Interviewer: The target is an acyl carrier protein from Streptomyces: MSEHSESYDTVVSVLVGKFQFVRDDLSPEVTVEEVGLDSLGRAEFALCLRQETGVAQDEDGLTGESTLADVARALAS

The starting minibinder is: PLLRRILDALREIGTPATIRLADELARDPEALAYDRAGDRRALVKHVVLSMVEAGIPYEDRQAIRRRFPQ

All structures and effects on binding here are computed predictions, not measurements.

The first mutant is L49E+R66D+Q70P. What do those residues touch, and how does it fare?

Designer: Binder Leu49, in helix 4, rests against target Ala43, Glu44 and Leu47. The binder's terminal Gln70 meets target Leu40, and its Arg66 has no lasting partner. Predicted binding is much weaker, with no reliable placement on the target. Putting a carboxylate on a partly nonpolar patch beside target Glu44 is a plausible cause, though the swaps can't be separated.

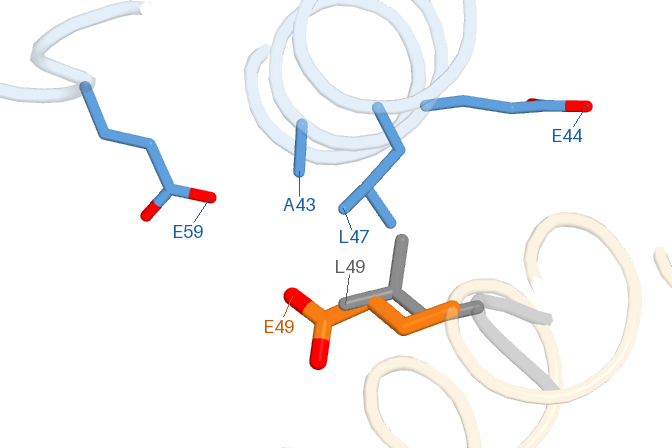
L49E beside target Ala43, Glu44, Leu47 and Glu59, with the old side chain gray, the new one orange and target residues blue. Here and below, any dashes link polar atoms that lie close in one sampled model; the description keeps to bonds found in a majority of the models.

Interviewer: What about S50L+E53L+R65K?

Designer: In binder helix 4, Ser50 has no regular contact and Glu53 lies against target Leu47. Arg65, in helix 5, touches target Leu40 and forms salt bridges with Asp38 and Glu44. Predicted binding is improved, making this the best design so far. Binder Leu50 stays off the target, Leu53 meets target Leu47, and Lys65 keeps target Leu40 and Glu44 while losing Asp38. Leucine probably suits a leucine partner better than glutamate does, but the gain belongs to the combination.

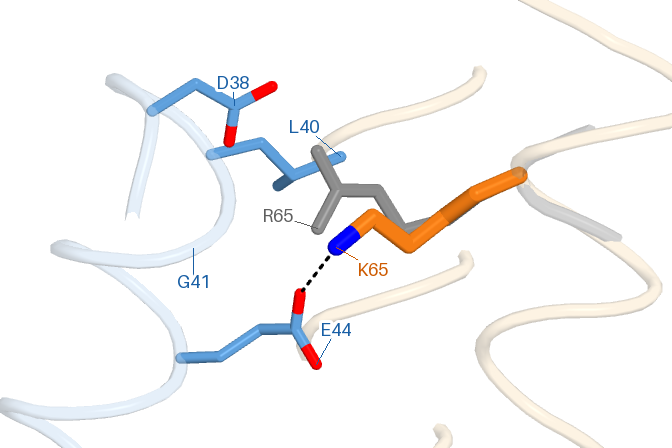
R65K with target Asp38, Leu40, Gly41 and Glu44.

Interviewer: Building on that, what does R41V+L49I+R61D do?

Designer: Binder Arg41 has no stable partner, and Leu49 covers the patch around target Leu47. Arg61, in helix 5, pairs with target Glu44 and hydrogen bonds to the backbone of target Lys18. Predicted affinity is far lower, and no convincing complex forms. Aspartate can make neither of the arginine's bonds and probably repels Glu44.

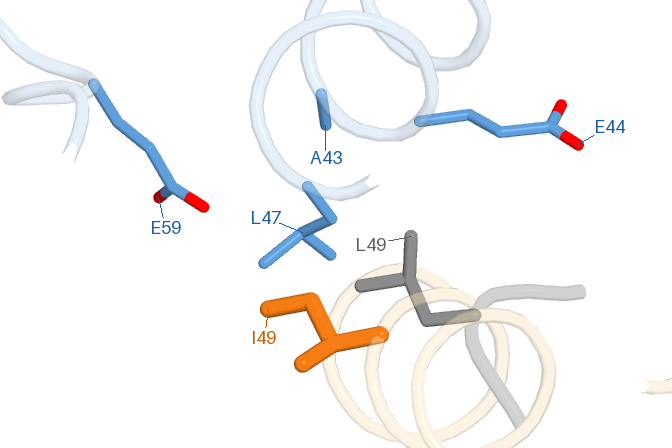
L49I with target Ala43, Glu44, Leu47 and Glu59.

Interviewer: And K45W+R61Q+Q70Y?

Designer: Binder Lys45, in helix 4, leans on target Leu40, which Gln70 now only grazes. Arg61 holds target Lys18 and Glu44. This mutant underperforms badly in silico, and its position on the target is uncertain. Glutamine cannot replace the salt bridge, and two bulky rings may also crowd target Leu40.

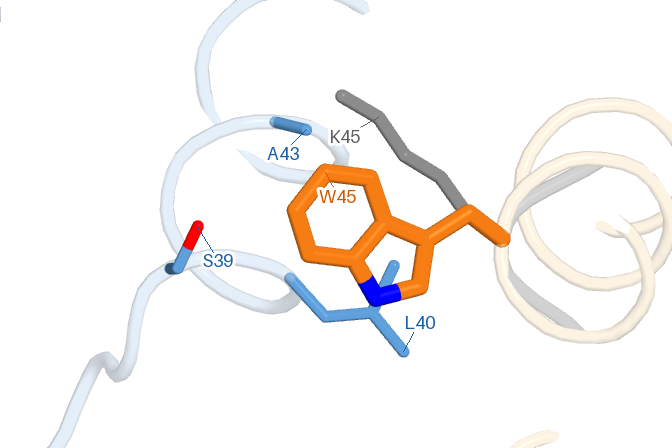
K45W laid onto the earlier design's pose, with target Ser39, Leu40 and Ala43.

Interviewer: How does V48I+Y58F+K65R compare?

Designer: Binder Val48, in helix 4, and Lys65 both contact target Leu40 and Glu44. Tyr58, in helix 5, lies across target Lys18, Phe19 and Gln20. Predicted binding is reduced. Ile48 and Phe58 keep the same partners, while Arg65 stays on target Leu40 and bridges to Asp38 instead of Glu44. That shift might matter, as might the added bulk or the missing hydroxyl.

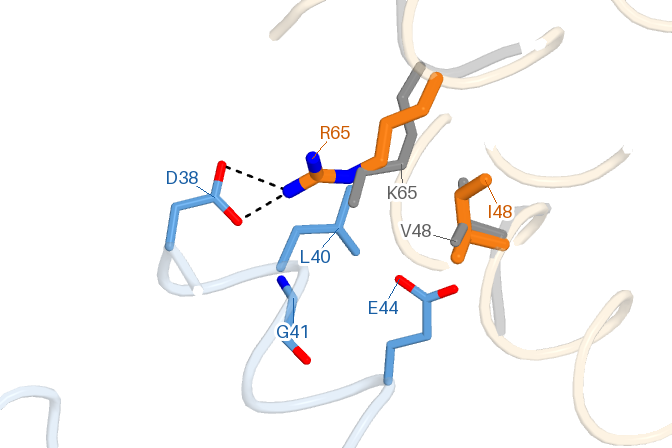
K65R and V48I with target Asp38, Leu40 and Glu44.

Interviewer: What happens with R41N+V48K+Y58E?

Designer: Binder Arg41 makes no consistent contact, Val48 sits on target Leu40 and Glu44, and Tyr58 covers target Lys18 through Gln20. The mutant is predicted to bind far more weakly, without a dependable pose. Charged side chains replace two packing residues, so I suspect both patches lose their fit.

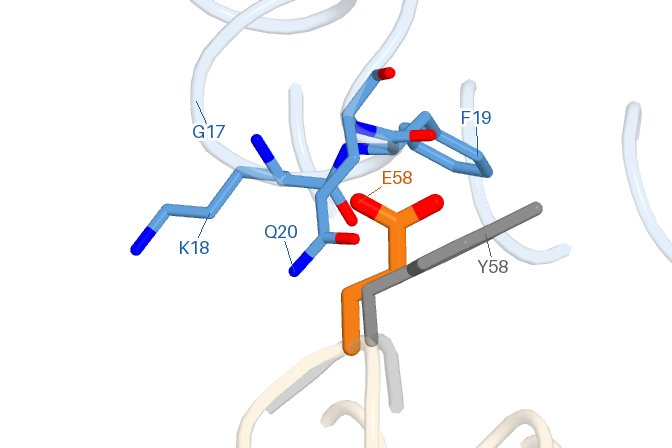
Y58E laid onto the earlier design's pose, with target Lys18, Phe19 and Gln20.

Interviewer: And V48I+K65R+Q70P?

Designer: All three binder residues reach target Leu40, Gln70 only faintly, and Val48 and Lys65 also meet target Glu44. Predicted binding is greatly reduced. Yet those contacts persist, and Arg65 adds a salt bridge to target Asp38. The contacts don't explain the drop.

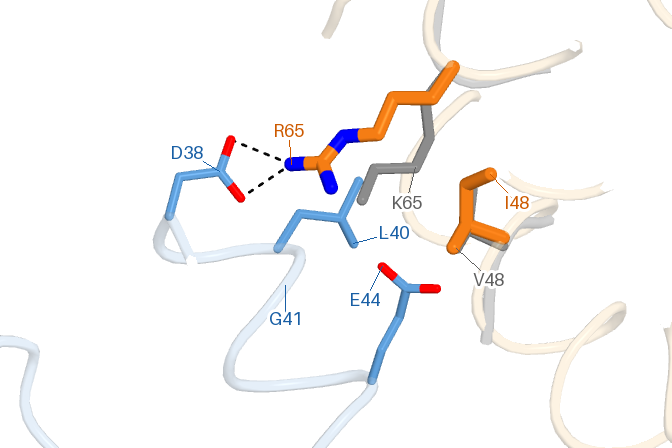
K65R and V48I beside target Asp38, Leu40, Gly41 and Glu44.

Interviewer: What about L53E+K65R+Q70P?

Designer: Binder Leu53 rests on target Leu47, Lys65 meets target Leu40 and Glu44, and Gln70 brushes that same Leu40. Predicted affinity is much lower. Arg65 bridges to target Asp38 and Glu44, and Pro70 sits against Leu40. However, Glu53 only skims target Leu47 and Gln51, and binder Leu49 loses target Glu44. Helix 4 may be seated less snugly.

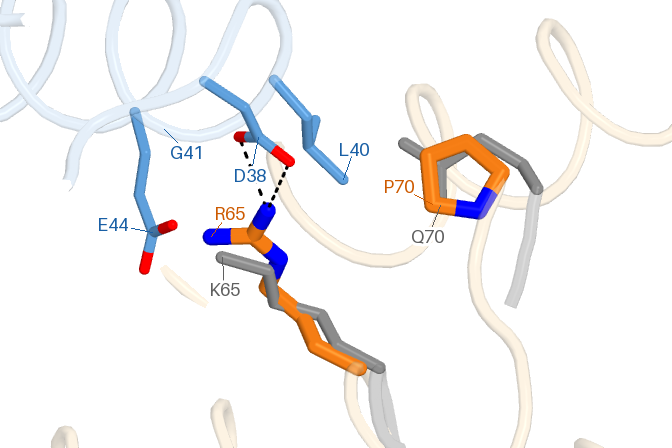
K65R and Q70P with target Asp38, Leu40 and Glu44.

Interviewer: How does K45R+L53E+K65R fare?

Designer: Binder Lys45 and Lys65 lean on target Leu40, the latter also pairing with Glu44, and Leu53 covers target Leu47. Predicted binding is weaker. Each replacement keeps those partners, and Arg65 adds target Asp38. Two swaps restore starting residues, which suggests that Leu53, Lys65 or both contribute to the earlier gain, although K45R clouds the comparison.

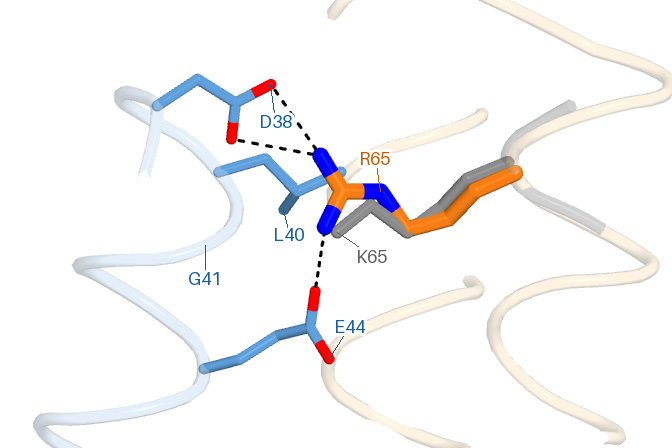
K65R with target Asp38, Leu40, Gly41 and Glu44.

Interviewer: And A9V+E59A+Q70P?

Designer: The binder's Ala9, in helix 1, and its Glu59, in helix 5, have no regular target partners. Gln70 lightly touches target Leu40. The mutant underperforms in silico. Pro70 keeps that light touch and the others gain nothing, so the contacts offer no explanation. Proline's restricted backbone is one possibility, but effects on the binder's helices are another.

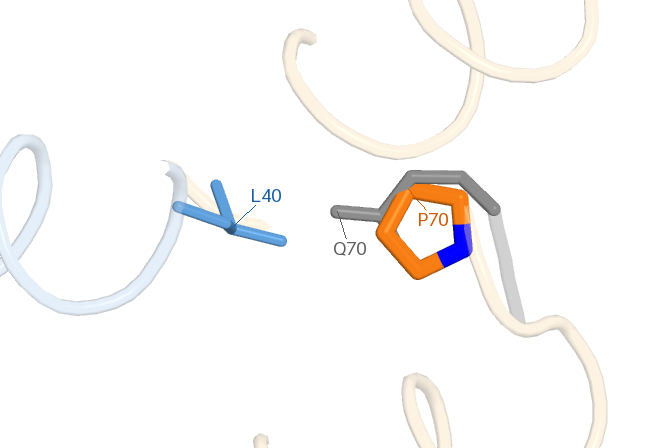
Q70P with target Leu40.

Interviewer: What does P1S+R41E+R66D do?

Designer: Binder Pro1 at the N terminus, Arg41 in helix 4 and Arg66 in helix 5 all lack lasting target contacts. This mutant is predicted to bind more tightly and becomes the best design so far. The new residues have no steady partners either, but binder Lys65 now packs against target Glu44, and Gln70 settles onto target Leu40. The effect is presumably indirect, perhaps through charge balance within the binder. R66D also appears in the first mutant, so it is tolerable in at least some combinations.

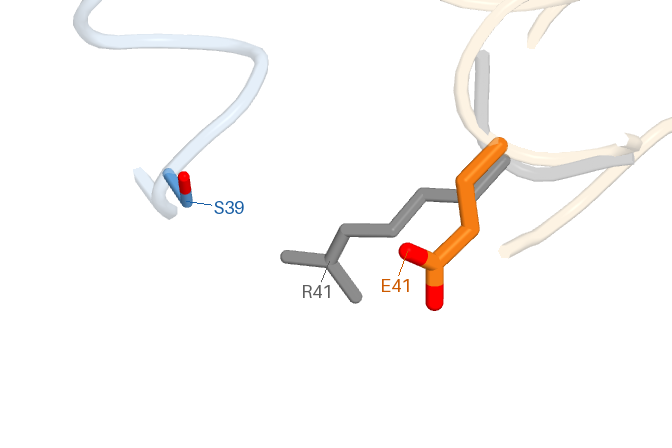
R41E with target Ser39.

Interviewer: From that design, what about L7I+T15L+L32R?

Designer: Binder Leu7 in helix 1, Thr15 in a loop and Leu32 in helix 3 are outside the interface. Predicted binding is much weaker. The replacements stay outside it too, but binder Gln70 loses its packing against target Leu40. These swaps may disturb the fold that supports the binding helices.

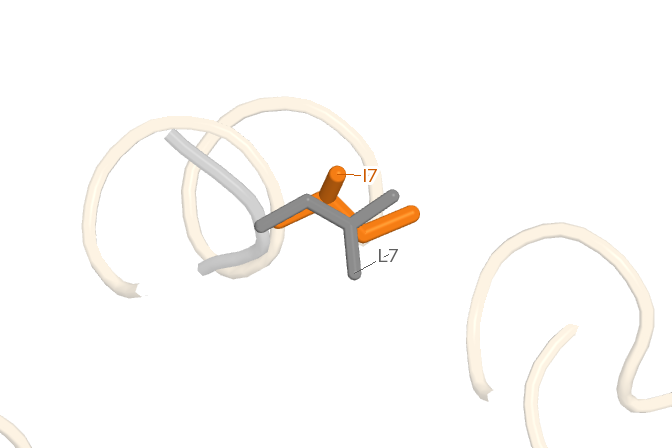
L7I, with no target residue close enough to be drawn.

Interviewer: And V44F+Y58Q+Q70V?

Designer: Binder Val44, in helix 4, grazes target Leu40, while Gln70 rests against it. Tyr58 spans target Lys18, Phe19 and Gln20. Predicted affinity is far lower, and no reliable pose emerges. Glutamine probably can't replace the ring's broad surface, though the other swaps could share the blame.

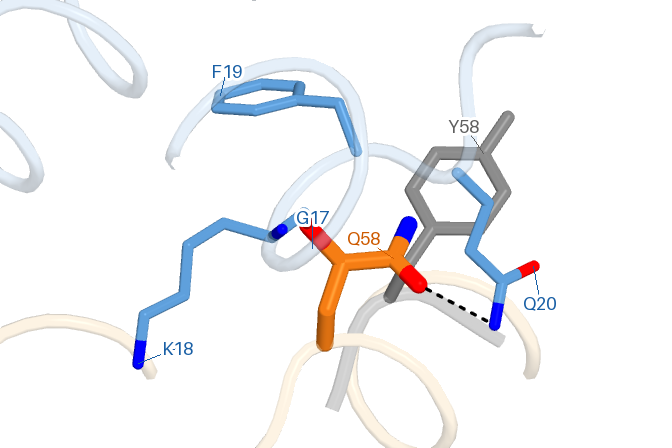
Y58Q with target Gly17, Lys18, Phe19 and Gln20.

Interviewer: How about K45R+K65R+Q70P?

Designer: All three binder residues touch target Leu40. Lys45 also forms a salt bridge with target Glu59, and Lys65 with target Glu44. Predicted binding is reduced. Both arginines keep Leu40, but Arg45 lacks the bridge and Pro70 has no steady contact. Arg65 pairs with target Asp38 and Glu44, though it no longer packs against the latter. The losses plausibly outweigh the added bridge.

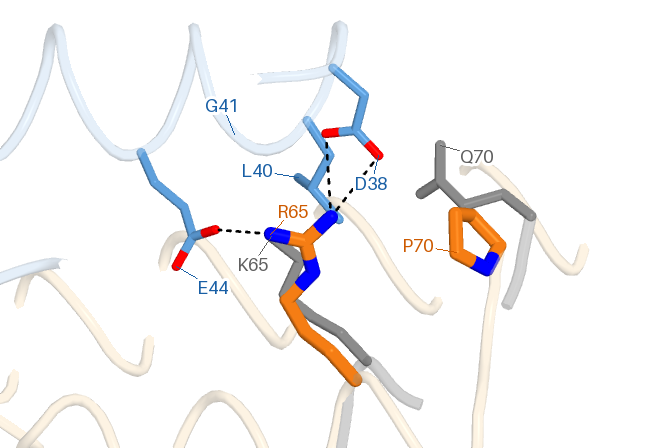
K65R and Q70P beside target Asp38, Leu40, Gly41 and Glu44.

Interviewer: What happens with L49M+E59D+K65W?

Designer: Binder Leu49 sits on target Ala43 and Leu47, the binder's Glu59 skims target Gln20, and Lys65 engages target Leu40 and Glu44. The mutant underperforms severely in silico, with no trustworthy placement. Tryptophan removes a positive charge beside Glu44 and adds considerable bulk, making it my main suspect, though methionine may also fit poorly.

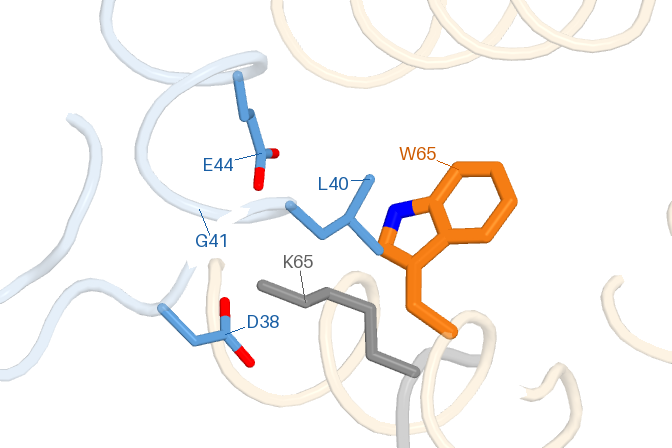
K65W with target Asp38, Leu40, Gly41 and Glu44.

Interviewer: And A17D+L53P+Q70P?

Designer: Binder Ala17, in helix 2, is off the interface. Leu53 meets target Leu47, and Gln70 meets target Leu40. Predicted binding is sharply reduced. Asp17 gains no partner, Pro53 only brushes target Gln51, and Pro70 hardly reaches Leu40. Binder Leu49 picks up target Leu40, but binder Lys45 loses its salt bridge, Arg61 its backbone hydrogen bond, and Lys65 its packing against target Glu44. Proline probably distorts helix 4 and shifts the interface.

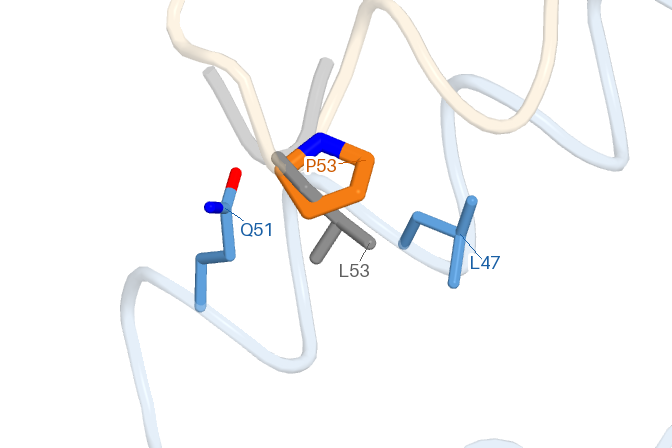
L53P with target Leu47 and Gln51.

Interviewer: What about V52A+Y58K+Q70E?

Designer: Binder Val52, in helix 4, nestles among target Glu44, Leu47 and Cys48. Tyr58 covers target Lys18 through Gln20, and Gln70 touches target Leu40. Predicted affinity is much lower, and the binding geometry is uncertain. Alanine likely leaves a gap, while lysine removes the ring and brings a like charge toward target Lys18.

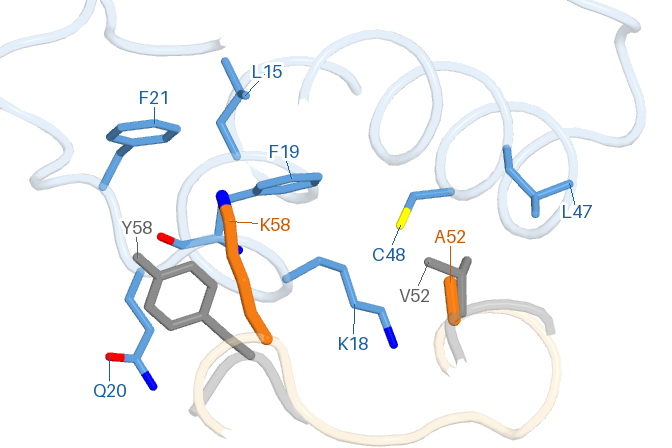
V52A and Y58K laid onto the earlier design's pose, with target Lys18, Phe19, Gln20, Leu47 and Cys48.

Interviewer: Which design comes out best overall?

Designer: The one carrying S50L+E53L+R65K and P1S+R41E+R66D. Its predicted binding is stronger than the starting design's, and its interface is modelled with confidence.

Its sequence is: SLLRRILDALREIGTPATIRLADELARDPEALAYDRAGDREALVKHVVLLMVLAGIPYEDRQAIKDRFPQ

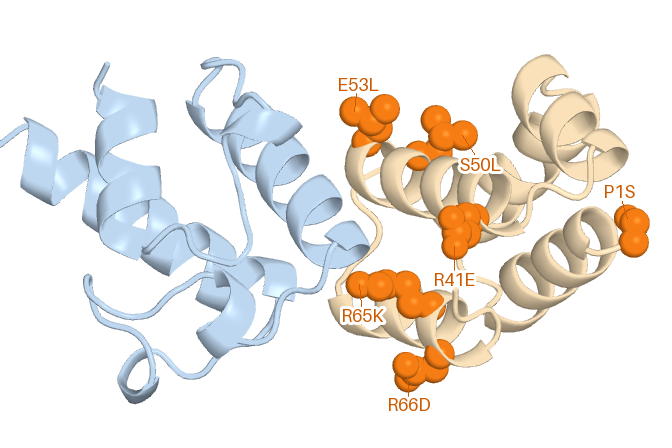
The final complex, with the target pale blue, the binder pale orange and side chains that differ from the start as orange spheres.

Interviewer: So what does this target want from a binder?

Designer: The predictions favor a nonpolar face on binder helix 4, with Val48, Leu49, Val52 and Leu53 covering target Leu40, Ala43, Glu44, Leu47 and Cys48. Beside it, binder Lys45 pairs with target Glu59. On helix 5 they favor Tyr58 against target Lys18 through Gln20, and the positive Arg61 and Lys65 around target Glu44, with Arg61 also bonding to the target's backbone. Binder Gln70 completes the cover over target Leu40.

They disfavor combinations that put charge or proline on the nonpolar face, remove the ring at binder position 58, or remove the positive charge at 61 or 65. Every mutant introducing Arg65 or Pro70 also underperforms in silico, despite the arginine's bridge to target Asp38, so an extra contact is no guarantee. Swaps outside the interface can move predicted binding either way. Since all the swaps come in groups, each preference at a single position remains an inference.